The starting design is an antibody Fv modelled against an excisionase from Pseudomonadota. Its structures and those of its variants are generated by a model, and all binding effects are predicted from those interfaces rather than measured.

Target sequence: MSTGTAPKTYRWVKLSKHCEETGDTPDAVHARRRKRVWTDGVQCRLGPDGNLYINPEEYNTWVESQPQQLHAHAA

Starting design: VH: QVQLVQSGAEVKKPGASVKVSCKASGYTFTKYSIEWVRQAPRQGLEWMGEIDDDDDDARLNQKFKDRVTMTRDTSTSTVYMELSSLRSEDTAVYYCARDLYFGILDYWGQGTLVTVSS VL: DIVMTQTPLSLSVTPGQPASISCRSSQSLQVSENINKLYWYLHKPGQPPQLLIYEGSNRFSGVPDRFSGSGSGTDFTLKISRVEAEDVGVYYCMQSLQLPPTFGGGTKVEIK

Modelled complex:
């Protein structure tokens, strides 16, 4: 039996899977889309099947960038 | 049948305010934002702002930020755009439109002519 | 604000002949290899604007296949392969990458 097979990294995952894995919510994601906090085609994208998809790499990048302005004055 | 019906034409003097309504029907009102776009005579289209139910604040074009207010009444499925301190250059046809998906404005109101003259 | 510049300002076209409209943005509208936040609208007299092309090259539902969009980054083109009388109006490009969305100055298409 093969071991050590690297898991596949998907560029886009369905909103439901994203929420399961991260604790994000559909309402929060849709709000970020509508307010242009997220750019369509970068963090999220409507697929041809009508489902919303999330880019995990761009999500992580976004999470890591967010507090900088709000916490820059600490210490 | 999705439909956006706007209030009728208005004539105003400089310095007055105008409030245009846009009543939506035929879809789940809270599912989509409504955007406002205007066109002055012999000029191009200009985005004024958008509003949805997820947010107490509308997203407004900074050009109009201090003069425009957008509100929603979900009980009547109606969006309002109010423009204050009117000037002659505010003479335009004002359109509401449903935003299906990031710049895809699939249904538009019939337009409301606002004329600002002395 | 992203400035959108259209050329020409007007076209006078013999029915059945092609037309081409250019749109340039002051900054790139490309968010990924195949995604550009550029839209084409047609504003016919007496009607609200109608969407023709979304995201650079995709025809919206019900739009005839004589309309095609191309380009990426900062330079985009709308082509009408055979202009018909019903195509008369003012064509606008629009960006929806950043708030505020902004429109080009428009290109008036007439039949001669």
């Amino acid at each position: 039996m093969s071991t050590g097979t690297a898991p596949k990294t998907y560029r886009w995952v369905k909103l439901s899977k994203h929420c399961e894995e991260t604790g994000d919510t559909p309402d929060a994601v849709h709000a970020r889309r509508r307010k242009r906090v997220w750019t369509d085609g970068v963090q999220c994208r409507l697929g041809p099947d009508g489902n919303l998809y999330i880019n995990p790499e761009e999500y992580n990048t976004w999470v890591e960038s967010q507090p900088q302005q709000l916490h820059a004055h600490a210490a | 049948q999705v439909q956006l019906v706007q209030s009728g034409a208005e004539v105003k003097k400089p310095g007055a305010s105008v409030k245009v309504s846009c009543k939506a029907s035929g879809y789940t009102f809270t599912k989509y934002s409504i955007e406002w776009v205007r066109q002055a005579p012999r000029q191009g289209l200009e985005w004024m702002g958008e509003i949805d139910d997820d947010d107490d604040d509308a997203r407004l074009n900074q050009k109009f930020k201090d003069r425009v207010t957008m509100t929603r009444d979900t009980s009547t499925s109606t969006v309002y755009m109010e423009l204050s301190s009117l000037r002659s250059e505010d003479t335009a046809v004002y359109y509401c439109a449903r935003d299906l998906y990031f710049g895809i404005l699939d249904y538009w109101g019939q337009g409301t002519l606002v004329t600002v003259s002395s | 604000d992203i400035v959108m510049t259209q050329t020409p300002l007007s076209l006078s076209v013999t029915p059945g002949q092609p037309a081409s409209i250019s749109c340039r943005s002051s900054q790139s509208l490309q968010v990924s290899e195949n995604i550009n936040k550029l839209y084409w609208y047609l504003h016919k007299p007496g009607q609200p604007p109608q969407l023709l092309i979304y995201e650079g090259s995709n025809r919206f539902s019900g739009v005839p296949d004589r309309f095609s969009g191309s380009g990426s980054g900062t330079d985009f083109t709308l082509k009408i392969s055979r202009v018909e009388a019903e195509d008369v109006g003012v064509y606008y490009c629009m960006q929806s990458l950043q708030l505020p969305p902004t429109f080009g100055g428009g290109t008036k298409v007439e039949i001669k």

Residues are numbered sequentially along each chain, and those marked VH or VL belong to the binder. In CDR-H2, VH Asp52 and Asp54 form salt bridges with target Arg34, and VH Asp55 pairs with target Lys35. From CDR-H3, VH Tyr101 lies against target Arg33, Asp40 and Leu46, while VH Phe102 meets target Arg33, Arg36 and Asp40. The light chain pairs VL Lys37 with target Asp40 and VL Glu55 with target Arg45. Each candidate is made from and compared with the baseline, the best design so far.

## Candidate 1: VH Lys31Asp

With VH Lys31Asp, predicted binding is essentially unchanged. The CDR-H1 lysine has no lasting contact with the target, and the aspartate cannot be placed reliably, so the charge reversal has no clear structural reading. The baseline keeps lysine.

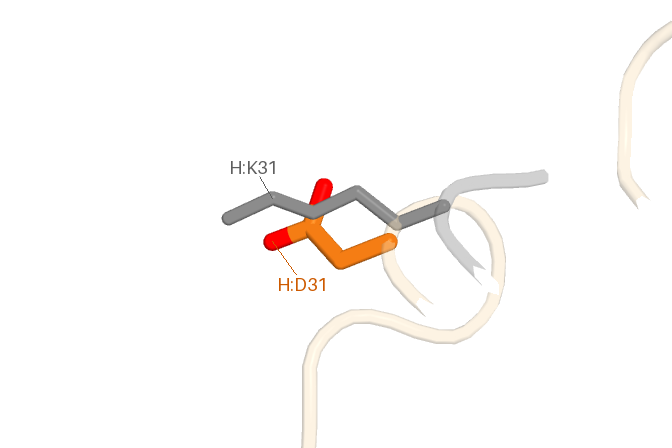
VH Lys31Asp is shown with the old side chain gray and the new one orange; target residues, blue in close-ups, are too distant to appear here. Throughout, dashed lines are the polar contacts of just the one model drawn; the text goes by what most predictions agree on, which may be fewer bonds.

## Candidate 2: VH Ser33Asn

VH Ser33Asn is expected to help greatly and enters the baseline. The serine in CDR-H1 has no consistent partner, whereas asparagine rests against target Arg34 and hydrogen-bonds to its backbone. The longer polar side chain probably spans a gap that serine cannot. Neighbors adjust too: VH Asp52 moves its salt bridge from target Arg34 to Lys35, and VH Asp99 gains one with target Arg36.

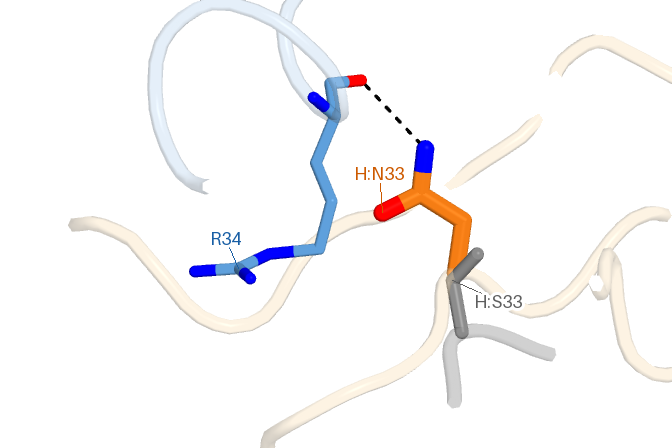
VH Ser33Asn is shown with target Arg34.

## Candidate 3: VH Tyr101Phe

The CDR-H3 change VH Tyr101Phe is predicted to be harmful, so tyrosine stays. Both rings lie against target Arg33, Asp40, Arg45, Leu46 and Leu52, but phenylalanine loses the hydrogen bonds to target Asp40 and the Leu46 backbone. This suggests that the hydroxyl contributes something the ring alone cannot.

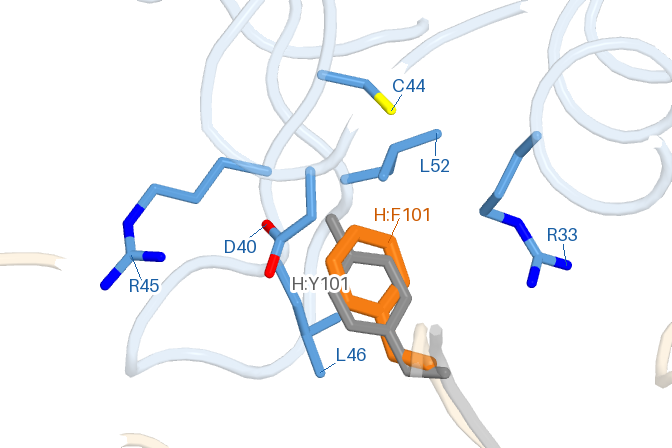
VH Tyr101Phe appears among target Arg33, Asp40, Cys44, Arg45, Leu46 and Leu52.

## Candidate 4: VH Gly103Asp

Predicted binding is improved by VH Gly103Asp, which is carried forward. Glycine at this CDR-H3 position only grazes target Arg36. Aspartate forms a salt bridge with it, and VH Glu35 gains one as well. Surrounding the arginine's positive charge with carboxylates is the likely benefit.

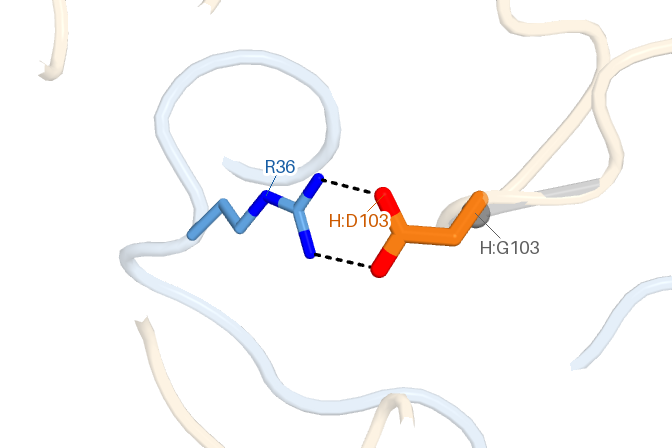
VH Gly103Asp is drawn beside target Arg36.

## Candidate 5: VH Tyr101Phe

On the updated baseline, VH Tyr101Phe is again expected to hurt and is set aside. The ring keeps its neighbors but gives up the same hydrogen bonds to target Asp40 and Leu46. New backbone hydrogen bonds from CDR-H1 to target Arg33 and Arg34 apparently do not compensate.

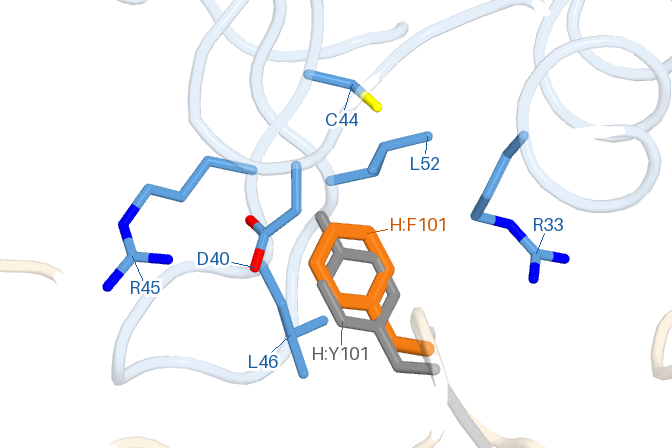
VH Tyr101Phe is shown with target Arg33, Asp40, Cys44, Arg45, Leu46 and Leu52.

## Candidate 6: VH Phe102Tyr

VH Phe102Tyr reduces predicted binding and is not kept. The CDR-H3 phenylalanine nestles among target Arg33, Trp38, Thr39, Asp40 and Cys44. Tyrosine retains most of this, but trades packing against target Trp38 for a hydrogen bond to its backbone. Taking a hydroxyl out of water may cost more here than the bond returns.

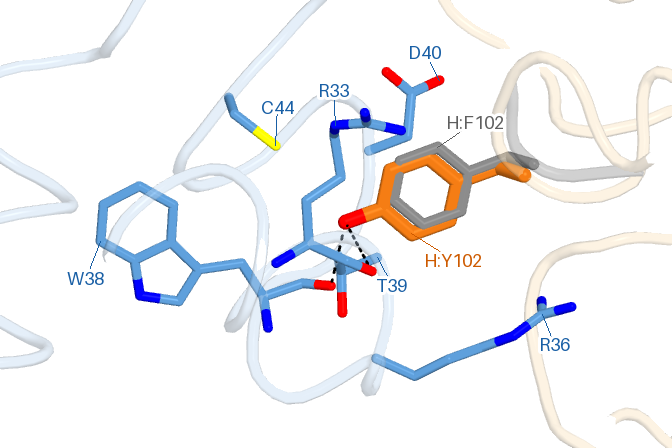
VH Phe102Tyr appears with target Arg33, Arg36, Trp38, Thr39, Asp40 and Cys44.

## Candidate 7: VL Ser96Asn

In CDR-L3, VL Ser96Asn is predicted to be very harmful, and serine remains. Asparagine turns a marginal contact with target Arg36 into a hydrogen bond. However, VH Tyr101 loses its hold on target Asp40, and VH Asn33 no longer rests against target Arg34. The local gain seems to unsettle more valuable contacts elsewhere.

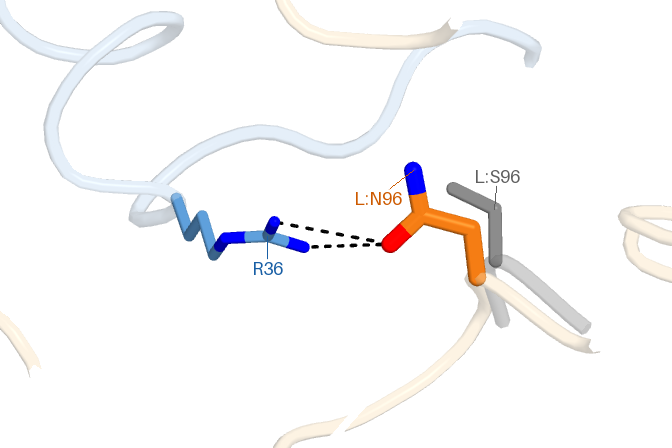
VL Ser96Asn is shown beside target Arg36.

## Candidate 8: VH Arg59Gln

VH Arg59Gln is expected to hurt, leaving the baseline as it is. The CDR-H2 arginine sits near the like charge of target Arg36, but it also leans on target Lys35 and Arg36 and hydrogen-bonds to the Arg34 backbone. Glutamine offers only a hydrogen bond to the backbone of target Lys35. The lost packing probably outweighs any relief from repulsion.

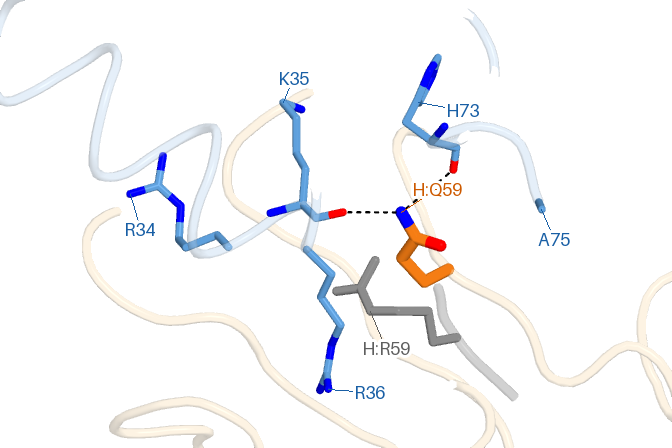
VH Arg59Gln is drawn with target residues including Arg34, Lys35 and Arg36.

## Candidate 9: VL Glu55Gln

Predicted binding is reduced with VL Glu55Gln, so CDR-L2 keeps its glutamate. The neutral amide removes a negative charge near target Asp40, but sacrifices the salt bridge to target Arg45. VH Tyr101 also loses contacts with both target residues. The glutamate appears to earn its place despite its like-charged neighbor.

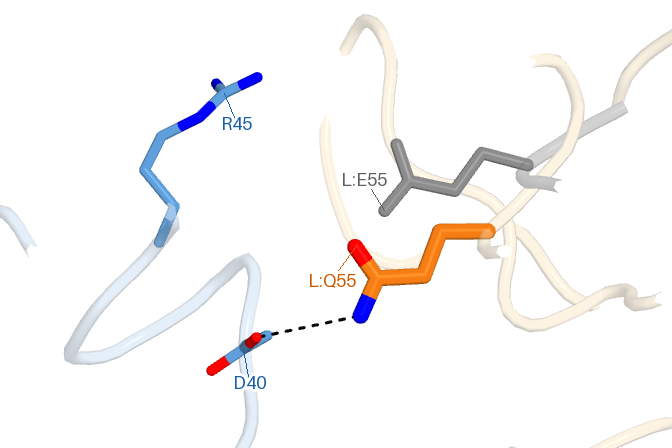
VL Glu55Gln appears with target Asp40 and Arg45.

## Candidate 10: VH Asp103Asn

VH Asp103Asn is predicted to be harmful and is dropped. Asparagine has nearly the shape of aspartate and still reaches target Arg36, but a hydrogen bond replaces the salt bridge. That points to the charge itself as useful.

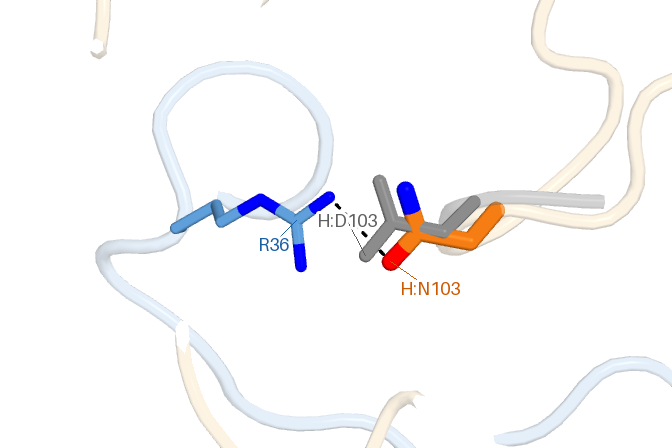
VH Asp103Asn is shown with target Arg36.

## Candidate 11: VH Asp52Ile

VH Asp52Ile, in CDR-H2, is expected to help and joins the baseline. Isoleucine gives up the salt bridge to target Lys35, still lies against that residue, and gains a backbone hydrogen bond with target Arg34. Nearby, VH Thr30 and Lys31 gain backbone hydrogen bonds with target Arg34 and Arg33, respectively.

The salt bridges from VH Glu35 to target Arg36 and from VH Asp54 to target Arg34 disappear. A plausible reading is that a nonpolar side chain suits the lysine's hydrocarbon stem and lets the loops settle better against the target helix.

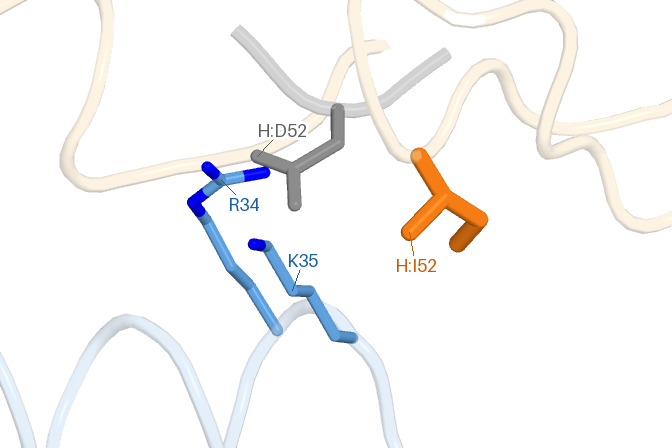
VH Asp52Ile is drawn with target Arg34 and Lys35.

## Candidate 12: VH Asp54Glu

VH Asp54Glu is predicted to be harmless but brings no clear gain, so aspartate stays. On this baseline neither acid engages the target consistently, which may explain why extra length at this CDR-H2 position matters little.

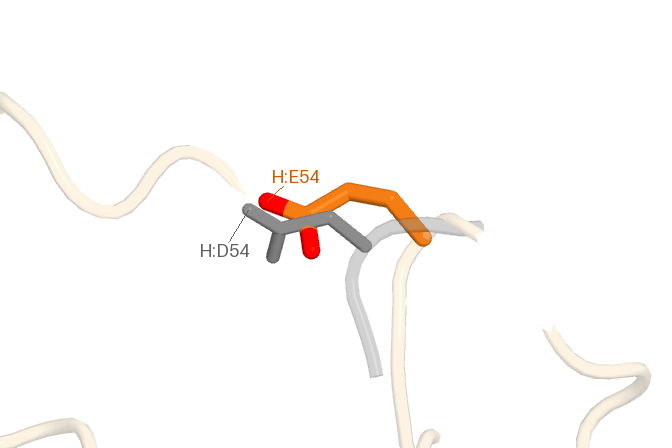
VH Asp54Glu is shown with no target residue near enough to draw.

## Candidate 13: VH Asp103Glu

With VH Asp103Glu, predicted binding is sharply reduced, and the change is discarded. Both acids form a salt bridge with target Arg36, although VH Tyr32 loses its packing against target Arg33. The extra methylene may strain the loop, but the contacts do not fully explain so large an effect.

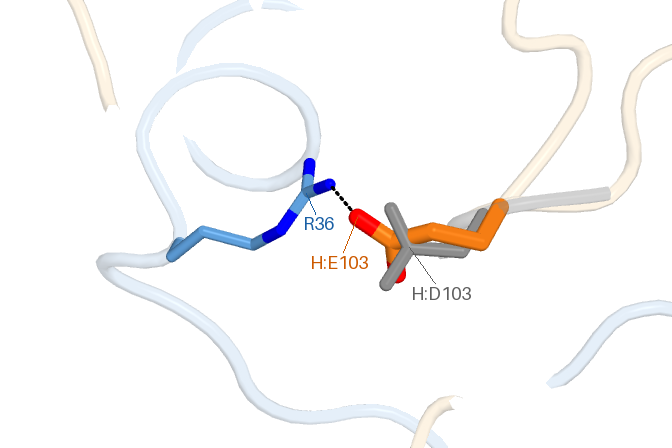
VH Asp103Glu appears beside target Arg36.

## Candidate 14: VH Phe102Tyr

Tried with VH Ile52 in place, VH Phe102Tyr is expected to hurt badly, so phenylalanine remains. Tyrosine preserves the ring's contacts and adds a hydrogen bond to the target Trp38 backbone. Meanwhile, VH Asn33 and Ile52 lose hydrogen bonds to target Arg34, and VH Tyr32 parts from target Arg33. Accommodating the hydroxyl seems to disturb the fit along the helix.

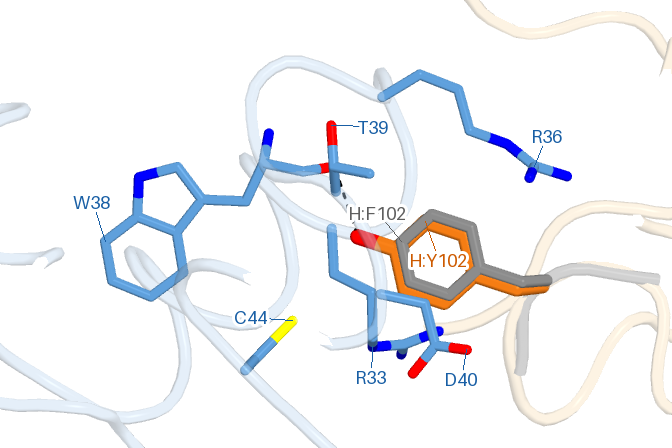
VH Phe102Tyr is shown among target Arg33, Arg36, Trp38, Thr39, Asp40 and Cys44.

## Candidate 15: VH Leu100Glu

VH Leu100Glu is predicted to be harmful and is not adopted. The CDR-H3 leucine only brushes target Arg33. Glutamate gains a backbone hydrogen bond with that arginine, but VH Tyr32 stops packing against it. Leucine may matter mainly by supporting its neighbors.

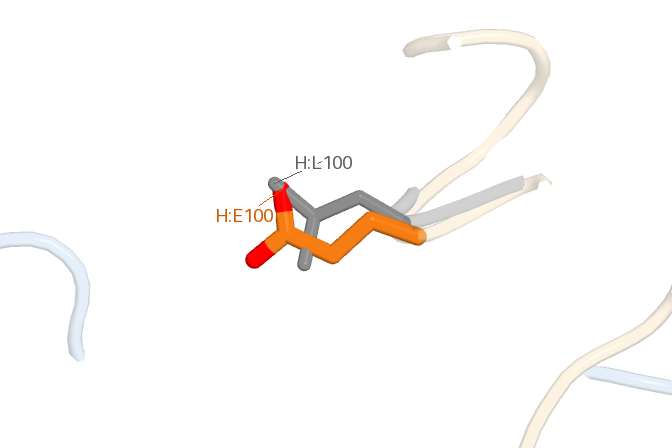
VH Leu100Glu is shown with no target residue within drawing range.

## Candidate 16: VH Leu100Gln

Predicted binding is also reduced by VH Leu100Gln, so leucine stays. Glutamine finds no stable target partner, and VH Lys31 and Tyr32 lose their contacts with target Arg33, despite new salt bridges elsewhere. Since both charged and neutral polar replacements fall short, leucine's nonpolar character may be what counts.

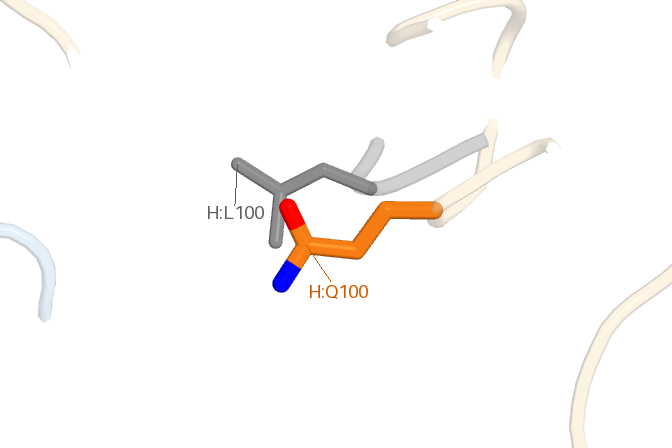
VH Leu100Gln appears without target residues, none being close enough to draw.

## The resulting design

The best design carries VH Ser33Asn/Asp52Ile/Gly103Asp with the light chain unchanged. Its predicted binding is greatly improved over the start, and its interface is modelled with confidence.

Final design: VH: QVQLVQSGAEVKKPGASVKVSCKASGYTFTKYNIEWVRQAPRQGLEWMGEIIDDDDDARLNQKFKDRVTMTRDTSTSTVYMELSSLRSEDTAVYYCARDLYFDILDYWGQGTLVTVSS VL: DIVMTQTPLSLSVTPGQPASISCRSSQSLQVSENINKLYWYLHKPGQPPQLLIYEGSNRFSGVPDRFSGSGSGTDFTLKISRVEAEDVGVYYCMQSLQLPPTFGGGTKVEIK

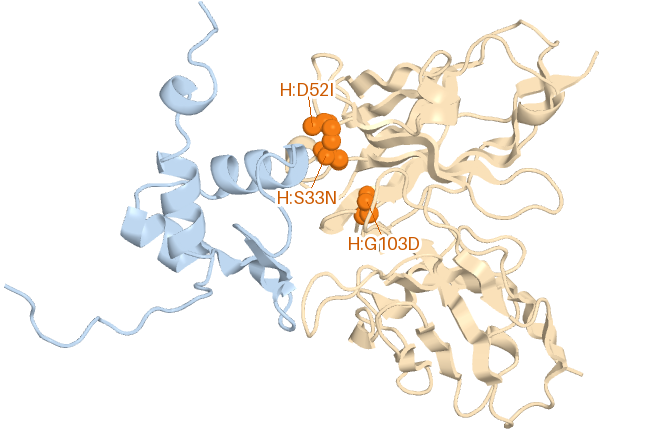
The whole complex shows the target in pale blue and the binder in pale orange, with side chains that differ from the start as orange spheres.

## What this target wants from a binder

Along the target helix at Arg33, Arg34 and Lys35, the predictions favor close fit and backbone hydrogen bonding, with asparagine at VH 33 and nonpolar isoleucine at VH 52. A basic surface does not call for an acid at every position. Target Arg36 does favor acids: VH Glu50, Asp99 and Asp103 surround it, and at VH 103 aspartate is preferred to both its neutral and its longer relative.

Around target Asp40 and the adjoining strand, the predictions favor tyrosine with its hydroxyl at VH 101 and phenylalanine without one at VH 102. VL Lys37 and Glu55 supply complementary charges for target Asp40 and Arg45.

The predictions argue against polar replacements for VH Leu100, enlarging VL Ser96 to asparagine, and neutralizing VH Arg59 or VL Glu55 merely because a like charge is near. A new hydrogen bond is not expected to help when it costs the surrounding interface its fit.